The surface this nanobody covered on large ribosomal subunit protein uL23 was a patch of greasy side chains, contributed by helices, strands and loops, with charged residues close by.

The target's sequence was: MEARDILRKPIVTEKTMALLEDNKYSFLVDIKANKSEIKKAVEQIFKVKVEKVNTLIVKGKPKRVRNSVGRTSDVKKAIVKLREGDKIELFEGI

The nanobody started out as: EVQLVESGGGLVQAGGSLRLSCVASGITVEDAPIAWYRQPPGNERDWVATIWDDVTFYADSVKGRFTVSRDNAKNTLYLQMNSLEPEDTATYYCWDYWNKIWGQGTLVTVSS

This is the structural model for those sequences.
């Protein structure tokens, strides 16, 4: 699985912005991606060293779309802690 | 083949404005994190701004003065630069994080 297939979007919320103080970066990732694959993807794309990856699955929610009821897809979130001294620049400018 | 082509640079007086364009081919700009970087004369490239999934990020030095935007129909990114200062003088580049491709750059010179 290629790095671009693993990293889907940045997660930017008040909570995830607070985690930047601990050098932790939050991403929406492919649900099939494991911690090892996520680590490699982040290191490859951003040229950083990853110390730790935590993942969690967020269950889909009921939703109504027009005249039907369904569920949003389950999603996987990853919190990636970088080695001291490394940073991902694009998050630093929020 | 993936290609990024910057344009719109030039000479402008301090306090002025310029809009840079970055035209992409071989990728869809909507799907990728794409950044603007700049290289001042004799210095390293510095990150300026990024757009990823409609979220925009800015370096502190340009926040409030520069705006990045995307036109998906034209597969183009823009960098609107307002209130330019001589310190903004640099060659400006696009960077595609997925393919690790730089554009050729466009020179911006801000005179006093």
């Amino acid at each position: 699985m290629e790095a671009r297939d693993i990293l889907r979007k940045p997660i930017v919320t008040e909570k995830t912005m607070a985690l930047l103080e601990d050098n932790k970066y939050s991403f929406l990732v492919d649900i099939k991606a494991n911690k090892s694959e996520i680590k490699k993807a982040v290191e490859q794309i951003f040229k950083v060293k990853v110390e730790k990856v935590n993942t969690l699955i967020v269950k889909g929610k009921p939703k109504r779309v027009r005249n039907s009821v369904g569920r949003t897809s389950d999603v996987k979130k990853a919190i990636v802690k970088l080695r001291e001294g490394d940073k991902i620049e694009l998050f630093e400018g929020i | 083949e993936v290609q990024l082509v910057e344009s719109g640079g030039g000479l402008v007086q301090a306090g002025g404005s310029l809009r840079l364009s970055c035209v992409a081919s071989g990728i869809t700009v909507e799907d990728a994190p794409i950044a603007w970087y700049r290289q001042p004369p004799g210095n390293e490239r510095d990150w300026v701004a990024t757009i990823w999934d409609d979220v925009t990020f800015y370096a502190d030095s340009v926040k409030g003065r520069f705006t990045v935007s995307r036109d998906n129909a034209k597969n183009t990114l823009y960098l609107q630069m307002n209130s330019l200062e001589p310190e903004d003088t640099a060659t400006y580049y696009c960077w595609d994080y997925w393919n690790k491709i730089w554009g050729q750059g466009t020179l911006v010179t801000v005179s006093s």

Numbering ran sequentially along each chain, with no antibody scheme. The binder's CDR2 loop lay across the target's Arg8, Lys9 and Pro10, CDR3 met the helical stretch around Ile45 and Phe46, and the framework reached toward the target's C-terminal end. Every structure and effect I describe was predicted by computer, and none was measured.

## Round 1: Trp52Asp

We began in CDR2 with Trp52Asp. The tryptophan had rested against the target's Arg8, Lys9, Pro10, Phe27 and Phe46. The predicted effect on binding was severely detrimental. The variant could not be placed reliably, but a short, charged side chain presumably could not replace a broad ring, even beside positive residues.

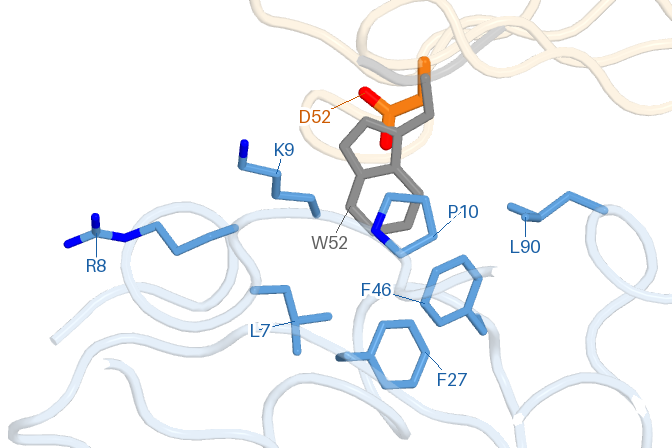
Trp52Asp is overlaid on the earlier pose, with the old side chain gray, the new one orange, and target residues including Lys9, Pro10 and Phe27 blue. These views use one predicted model apiece and draw its polar contacts as dashes; only those that persist from model to model count as bonds in the text.

## Round 2: Phe57Tyr

Phe57Tyr added a hydroxyl to a CDR2 ring that sat among the target's Pro10, Val12, Leu90, Phe91 and Ile94. With this swap, the complex was expected to be less stable. No dependable arrangement emerged, though a polar group plausibly suited those oily neighbours poorly.

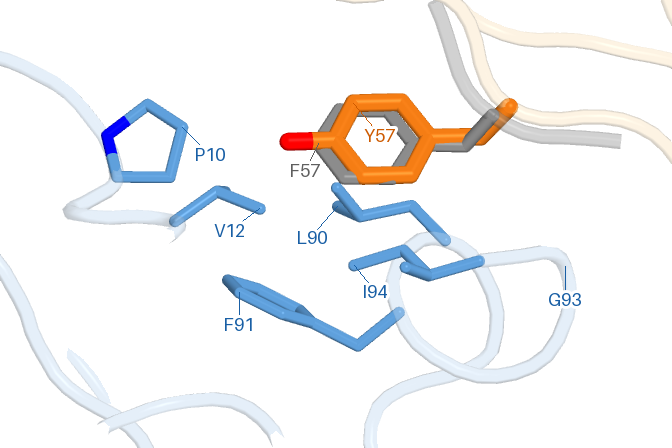
Phe57Tyr is shown with the target's Pro10, Val12, Leu90 and Ile94.

## Round 3: Lys100Gln

In CDR3, Lys100Gln replaced a lysine that hydrogen-bonded to the backbone of the target's Gln44. Modelled binding moved sharply upward, and this became the best design so far. The glutamine made hydrogen bonds to the target's Ile45 backbone and to Lys47. A neutral amide could probably partner Lys47 where another positive charge would have been repelled.

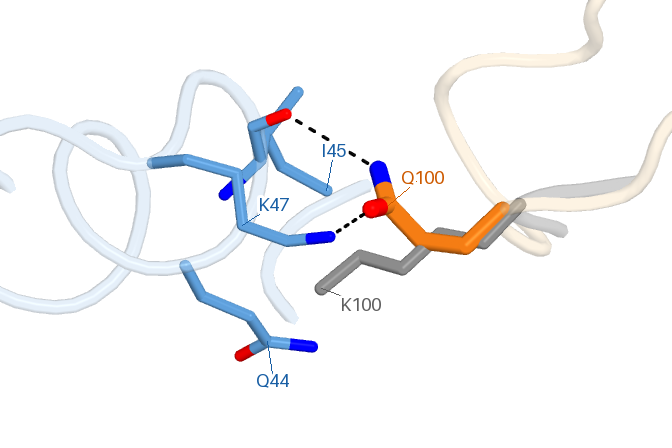
Lys100Gln appears beside the target's Gln44, Ile45 and Lys47.

## Round 4: Tyr97Ile

With Gln100 carried forward, Tyr97Ile removed a CDR3 ring that leaned on the target's Ile45, Phe46 and Leu90. The computed effect was strongly unfavorable. Isoleucine kept only Leu90, and the binder's Tyr37 lost its hydrogen bond to the target's Glu89. The shorter, branched side chain apparently could not span the patch.

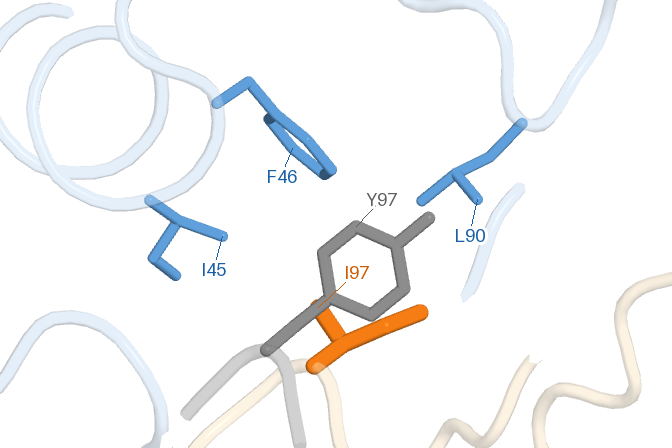
Tyr97Ile is drawn with the target's Ile45, Phe46 and Leu90.

## Round 5: Asp53Trp

Back in CDR2, Asp53Trp replaced an aspartate that lay against the target's Lys9 and formed a salt bridge with it. The complex was predicted to be much less stable. Tryptophan still touched Lys9 and bonded to the target's Arg8 backbone, but the salt bridge was gone, and the binder's Trp52 lost the target's Phe46. The added bulk may have disturbed its neighbour.

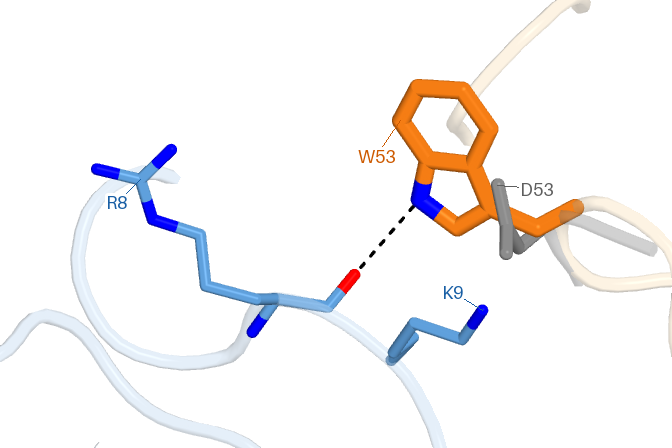
Asp53Trp is shown near the target's Arg8 and Lys9.

## Round 6: Phe57Lys

Phe57Lys put a charge where the CDR2 ring had met the target's Pro10, Val12, Leu90, Phe91 and Ile94. Relative to the best design so far, predicted binding went down. Lysine retained only Leu90, and the backbone hydrogen bond between the binder's Tyr58 and the target's Gly93 disappeared. As with tyrosine, polarity seemed unwelcome here.

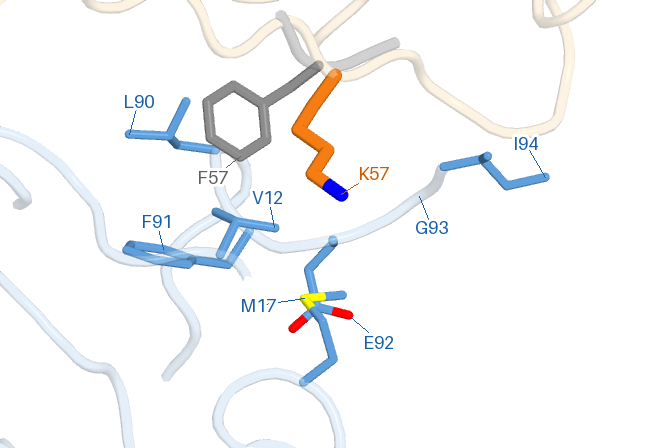
Phe57Lys appears among target residues including Val12, Leu90, Phe91 and Ile94.

## Round 7: Gln100Asn

Gln100Asn shortened the CDR3 side chain that bonded to the target's Ile45 backbone and Lys47. The modelled effect was very harmful. Asparagine made neither hydrogen bond and only grazed Lys47. Since the amide was the same and the chain just one carbon shorter, reach was the likely issue.

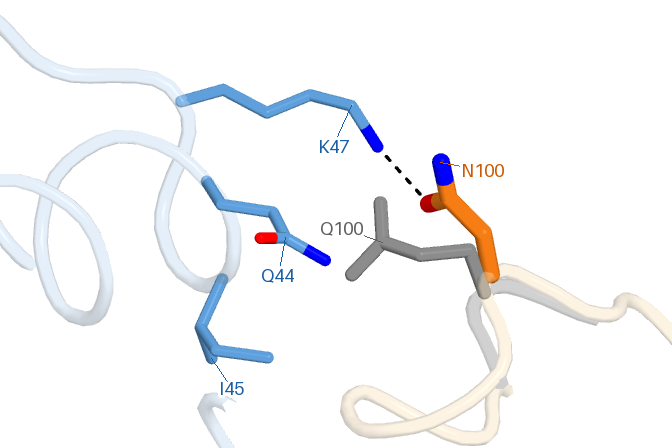
Gln100Asn is drawn beside the target's Gln44, Ile45 and Lys47.

## Round 8: Phe57Leu

Phe57Leu set a smaller hydrocarbon where the ring had touched the target's Pro10, Val12, Leu90, Phe91 and Ile94. The complex was expected to be about as stable as before, so phenylalanine stayed. Leucine held Leu90 and Ile94, while the binder's Asp54 gained a salt bridge to the target's Lys9. Set beside tyrosine and lysine, this suggested that being nonpolar mattered more than being aromatic.

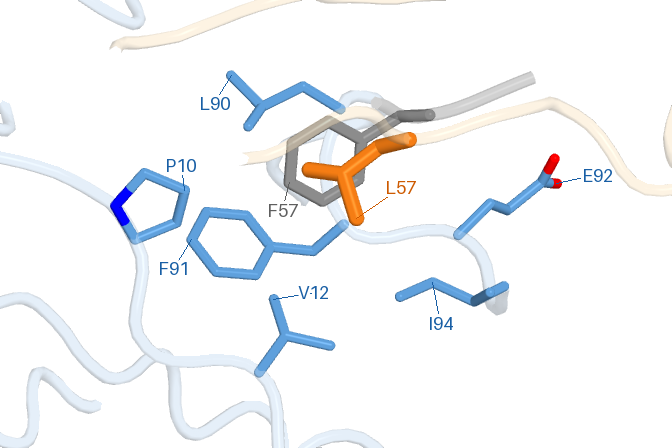
Phe57Leu is shown with the target's Pro10, Val12, Leu90 and Ile94.

## Round 9: Asp53Tyr

Asp53Tyr exchanged the CDR2 partner of the target's Lys9 for a phenol ring. Computed binding fell steeply. Tyrosine rested on Lys9 without a salt bridge, and farther away the binder's Tyr58 and Lys63 lost hydrogen bonds to the target's backbone at Gly93 and Ile94. A large ring here may have shifted how the whole binder sat.

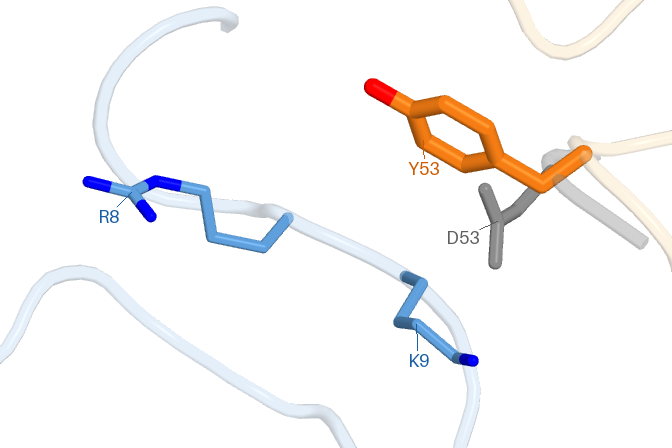
Asp53Tyr appears next to the target's Arg8 and Lys9.

## Round 10: Trp52Tyr

Trp52Tyr kept an aromatic at the CDR2 position that now covered the target's Leu7 through Pro10, along with Phe27 and Phe46. Its predicted effect was heavily detrimental. There was no trustworthy structure to read contacts from, but a single ring probably covered too little of this surface.

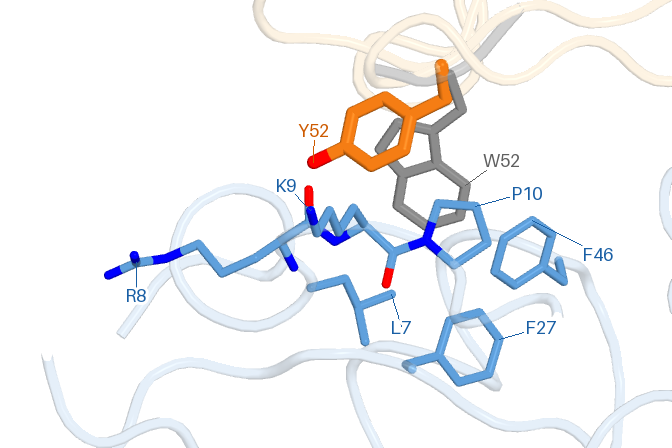
Trp52Tyr is overlaid on the earlier pose, near the target's Lys9, Pro10, Phe27 and Phe46.

## Round 11: Tyr97Trp

Tyr97Trp enlarged the CDR3 ring lying on the target's Ile45, Phe46 and Leu90. With it, the modelled complex was far less stable. Tryptophan kept only Phe46, and the binder's Tyr58 and Lys63 lost their hydrogen bonds to the target's C-terminal end. The bigger ring touched less, which pointed to a mismatch of shape.

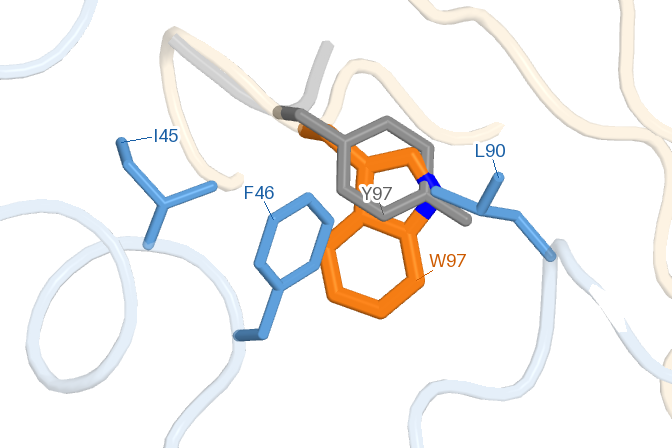
Tyr97Trp is drawn against the target's Ile45, Phe46 and Leu90.

## Round 12: Trp52Leu

Trp52Leu put an aliphatic side chain in place of the ring spread over the target's Leu7 through Pro10, Phe27 and Phe46. Predicted binding dropped a long way, and the variant's placement was uncertain. After aspartate, tyrosine and leucine, the simplest inference was that this site needed the breadth of tryptophan's flat face.

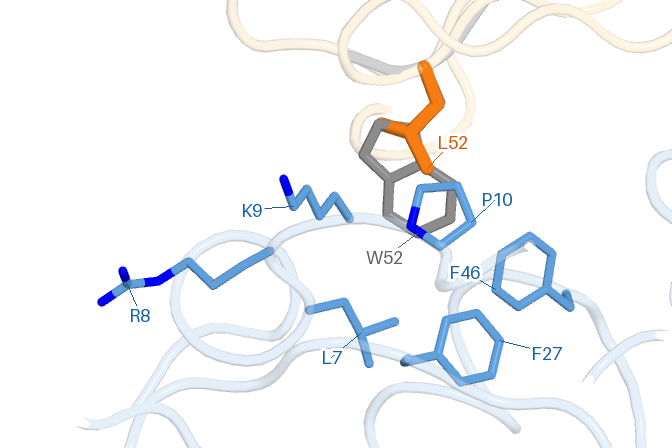
Trp52Leu is overlaid on the earlier pose, with the target's Leu7, Pro10, Phe27 and Phe46.

## Round 13: Asp53Thr

Asp53Thr replaced the aspartate paired with the target's Lys9 by a small, uncharged residue. The computed effect was neutral, and the swap was not kept. Threonine still lay against Lys9, and the binder's Asp54 took over the salt bridge. A compact residue perhaps allowed this handover, which had not appeared with tryptophan or tyrosine.

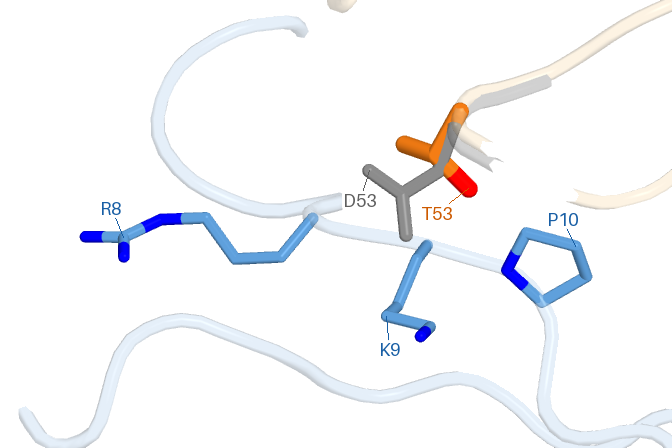
Asp53Thr is shown beside the target's Arg8, Lys9 and Pro10.

## Round 14: Pro33Phe

In CDR1, Pro33Phe changed a proline that had no consistent contact with the target. The complex was predicted to be more stable, making this the best design so far. The new ring reached the target's Phe46 and Leu90, probably burying more of the greasy patch. Elsewhere, the binder's Trp98 gained the target's Ala3, while its Val55 and Phe57 let go of Pro10 and Phe91, respectively.

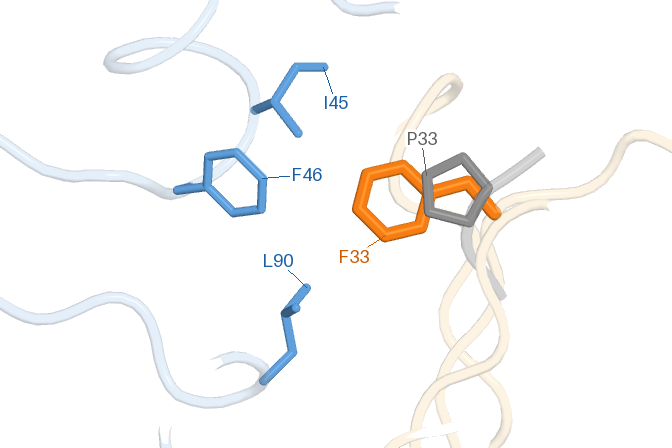
Pro33Phe appears with the target's Ile45, Phe46 and Leu90.

## Round 15: Asn99Ile

On the design carrying Phe33 and Gln100 came Asn99Ile, in CDR3. The asparagine had originally bonded to the target's Arg4, but by now had no lasting partner. Modelled binding moved neither up nor down, and asparagine stayed. Isoleucine merely brushed Arg4, so this position seemed to contribute little either way.

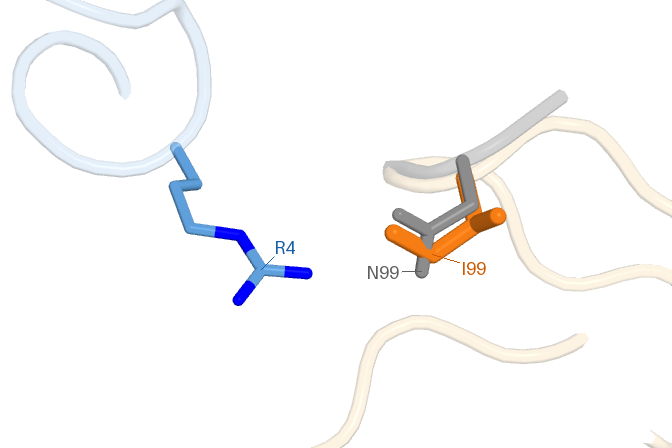
Asn99Ile is drawn near the target's Arg4.

## Round 16: Tyr97Gly

Tyr97Gly removed the CDR3 side chain that now rested on the target's Ile45 and Phe46. The predicted effect was deeply unfavorable. Glycine scarcely reached Ile45, and new contacts in CDR2 did not make up the difference. The swap likely left a gap, and may also have loosened the loop.

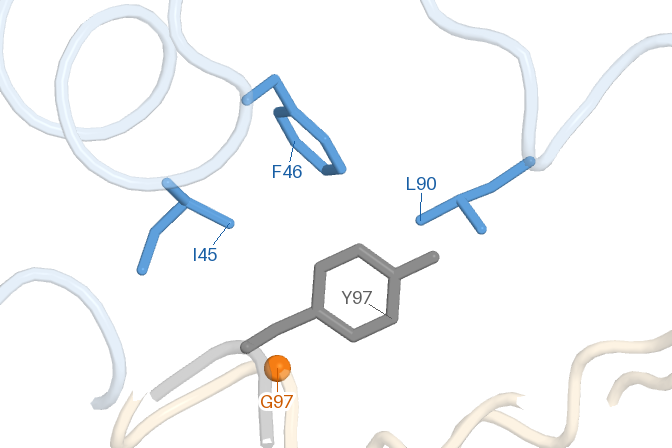
Tyr97Gly is shown with the target's Ile45, Phe46 and Leu90.

## Round 17: Tyr97Phe

Tyr97Phe took the hydroxyl off that same ring over the target's Ile45 and Phe46. The complex was expected to be much less stable, and no convincing binding arrangement was found. The contacts did not explain this, since the tyrosine had shown no hydrogen bond to the target.

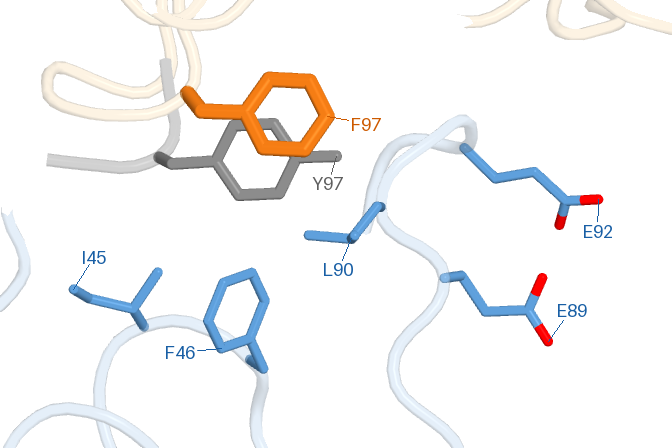
Tyr97Phe appears among the target's Ile45, Phe46, Glu89 and Leu90.

## Round 18: Val55Leu

Val55Leu lengthened a CDR2 residue that at this point had no regular contact with the target. Computed binding rose, and the swap was kept. Leucine settled against the target's Pro10 and the binder's Trp52 gained Leu90, although the binder's Tyr58 lost its backbone bond to Gly93. The extra carbon probably supplied the reach to cover the proline's nonpolar ring.

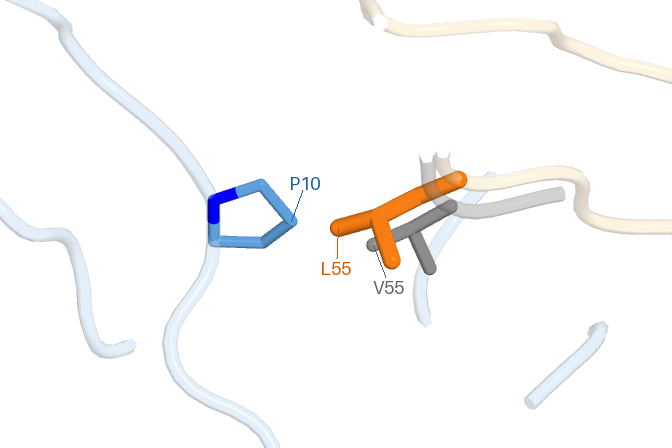
Val55Leu is drawn beside the target's Pro10.

## What the target wanted

The best design overall carried Pro33Phe, Val55Leu and Lys100Gln. It was predicted to bind far better than the starting nanobody, with a confidently modelled interface.

Its sequence was: EVQLVESGGGLVQAGGSLRLSCVASGITVEDAFIAWYRQPPGNERDWVATIWDDLTFYADSVKGRFTVSRDNAKNTLYLQMNSLEPEDTATYYCWDYWNQIWGQGTLVTVSS

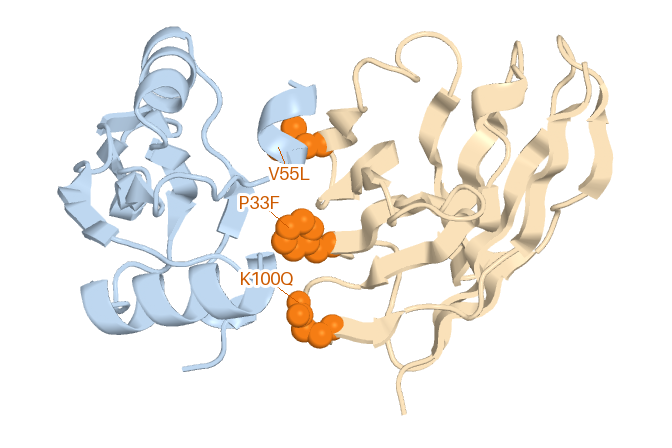
The whole final complex is shown with the target pale blue, the binder pale orange, and the side chains that differ from the start as orange spheres.

So what did the predictions favor? They favored close coverage of the greasy patch, anchored by the binder's Trp52 over the target's Leu7 through Pro10 and Phe27, and its Tyr97 over Ile45 and Phe46. Every replacement tried at either position was very costly, even another aromatic. Around these anchors they favored nonpolar side chains on the binder: phenylalanine at 33 to meet the target's Phe46 and Leu90, leucine at 55 to meet Pro10, and phenylalanine or leucine at 57. The binder's Tyr37, Trp47, Thr50, Lys63 and Trp98 also touched the target, but were never varied.

Near the target's lysines, the predictions favored polar residues of a particular size: glutamine at binder position 100, long enough to bond with Lys47 and the Ile45 backbone, and a compact aspartate or threonine at 53, beside Lys9. They argued against large rings at 53, a hydroxyl or positive charge at 57, and a positive charge or shortened amide at 100.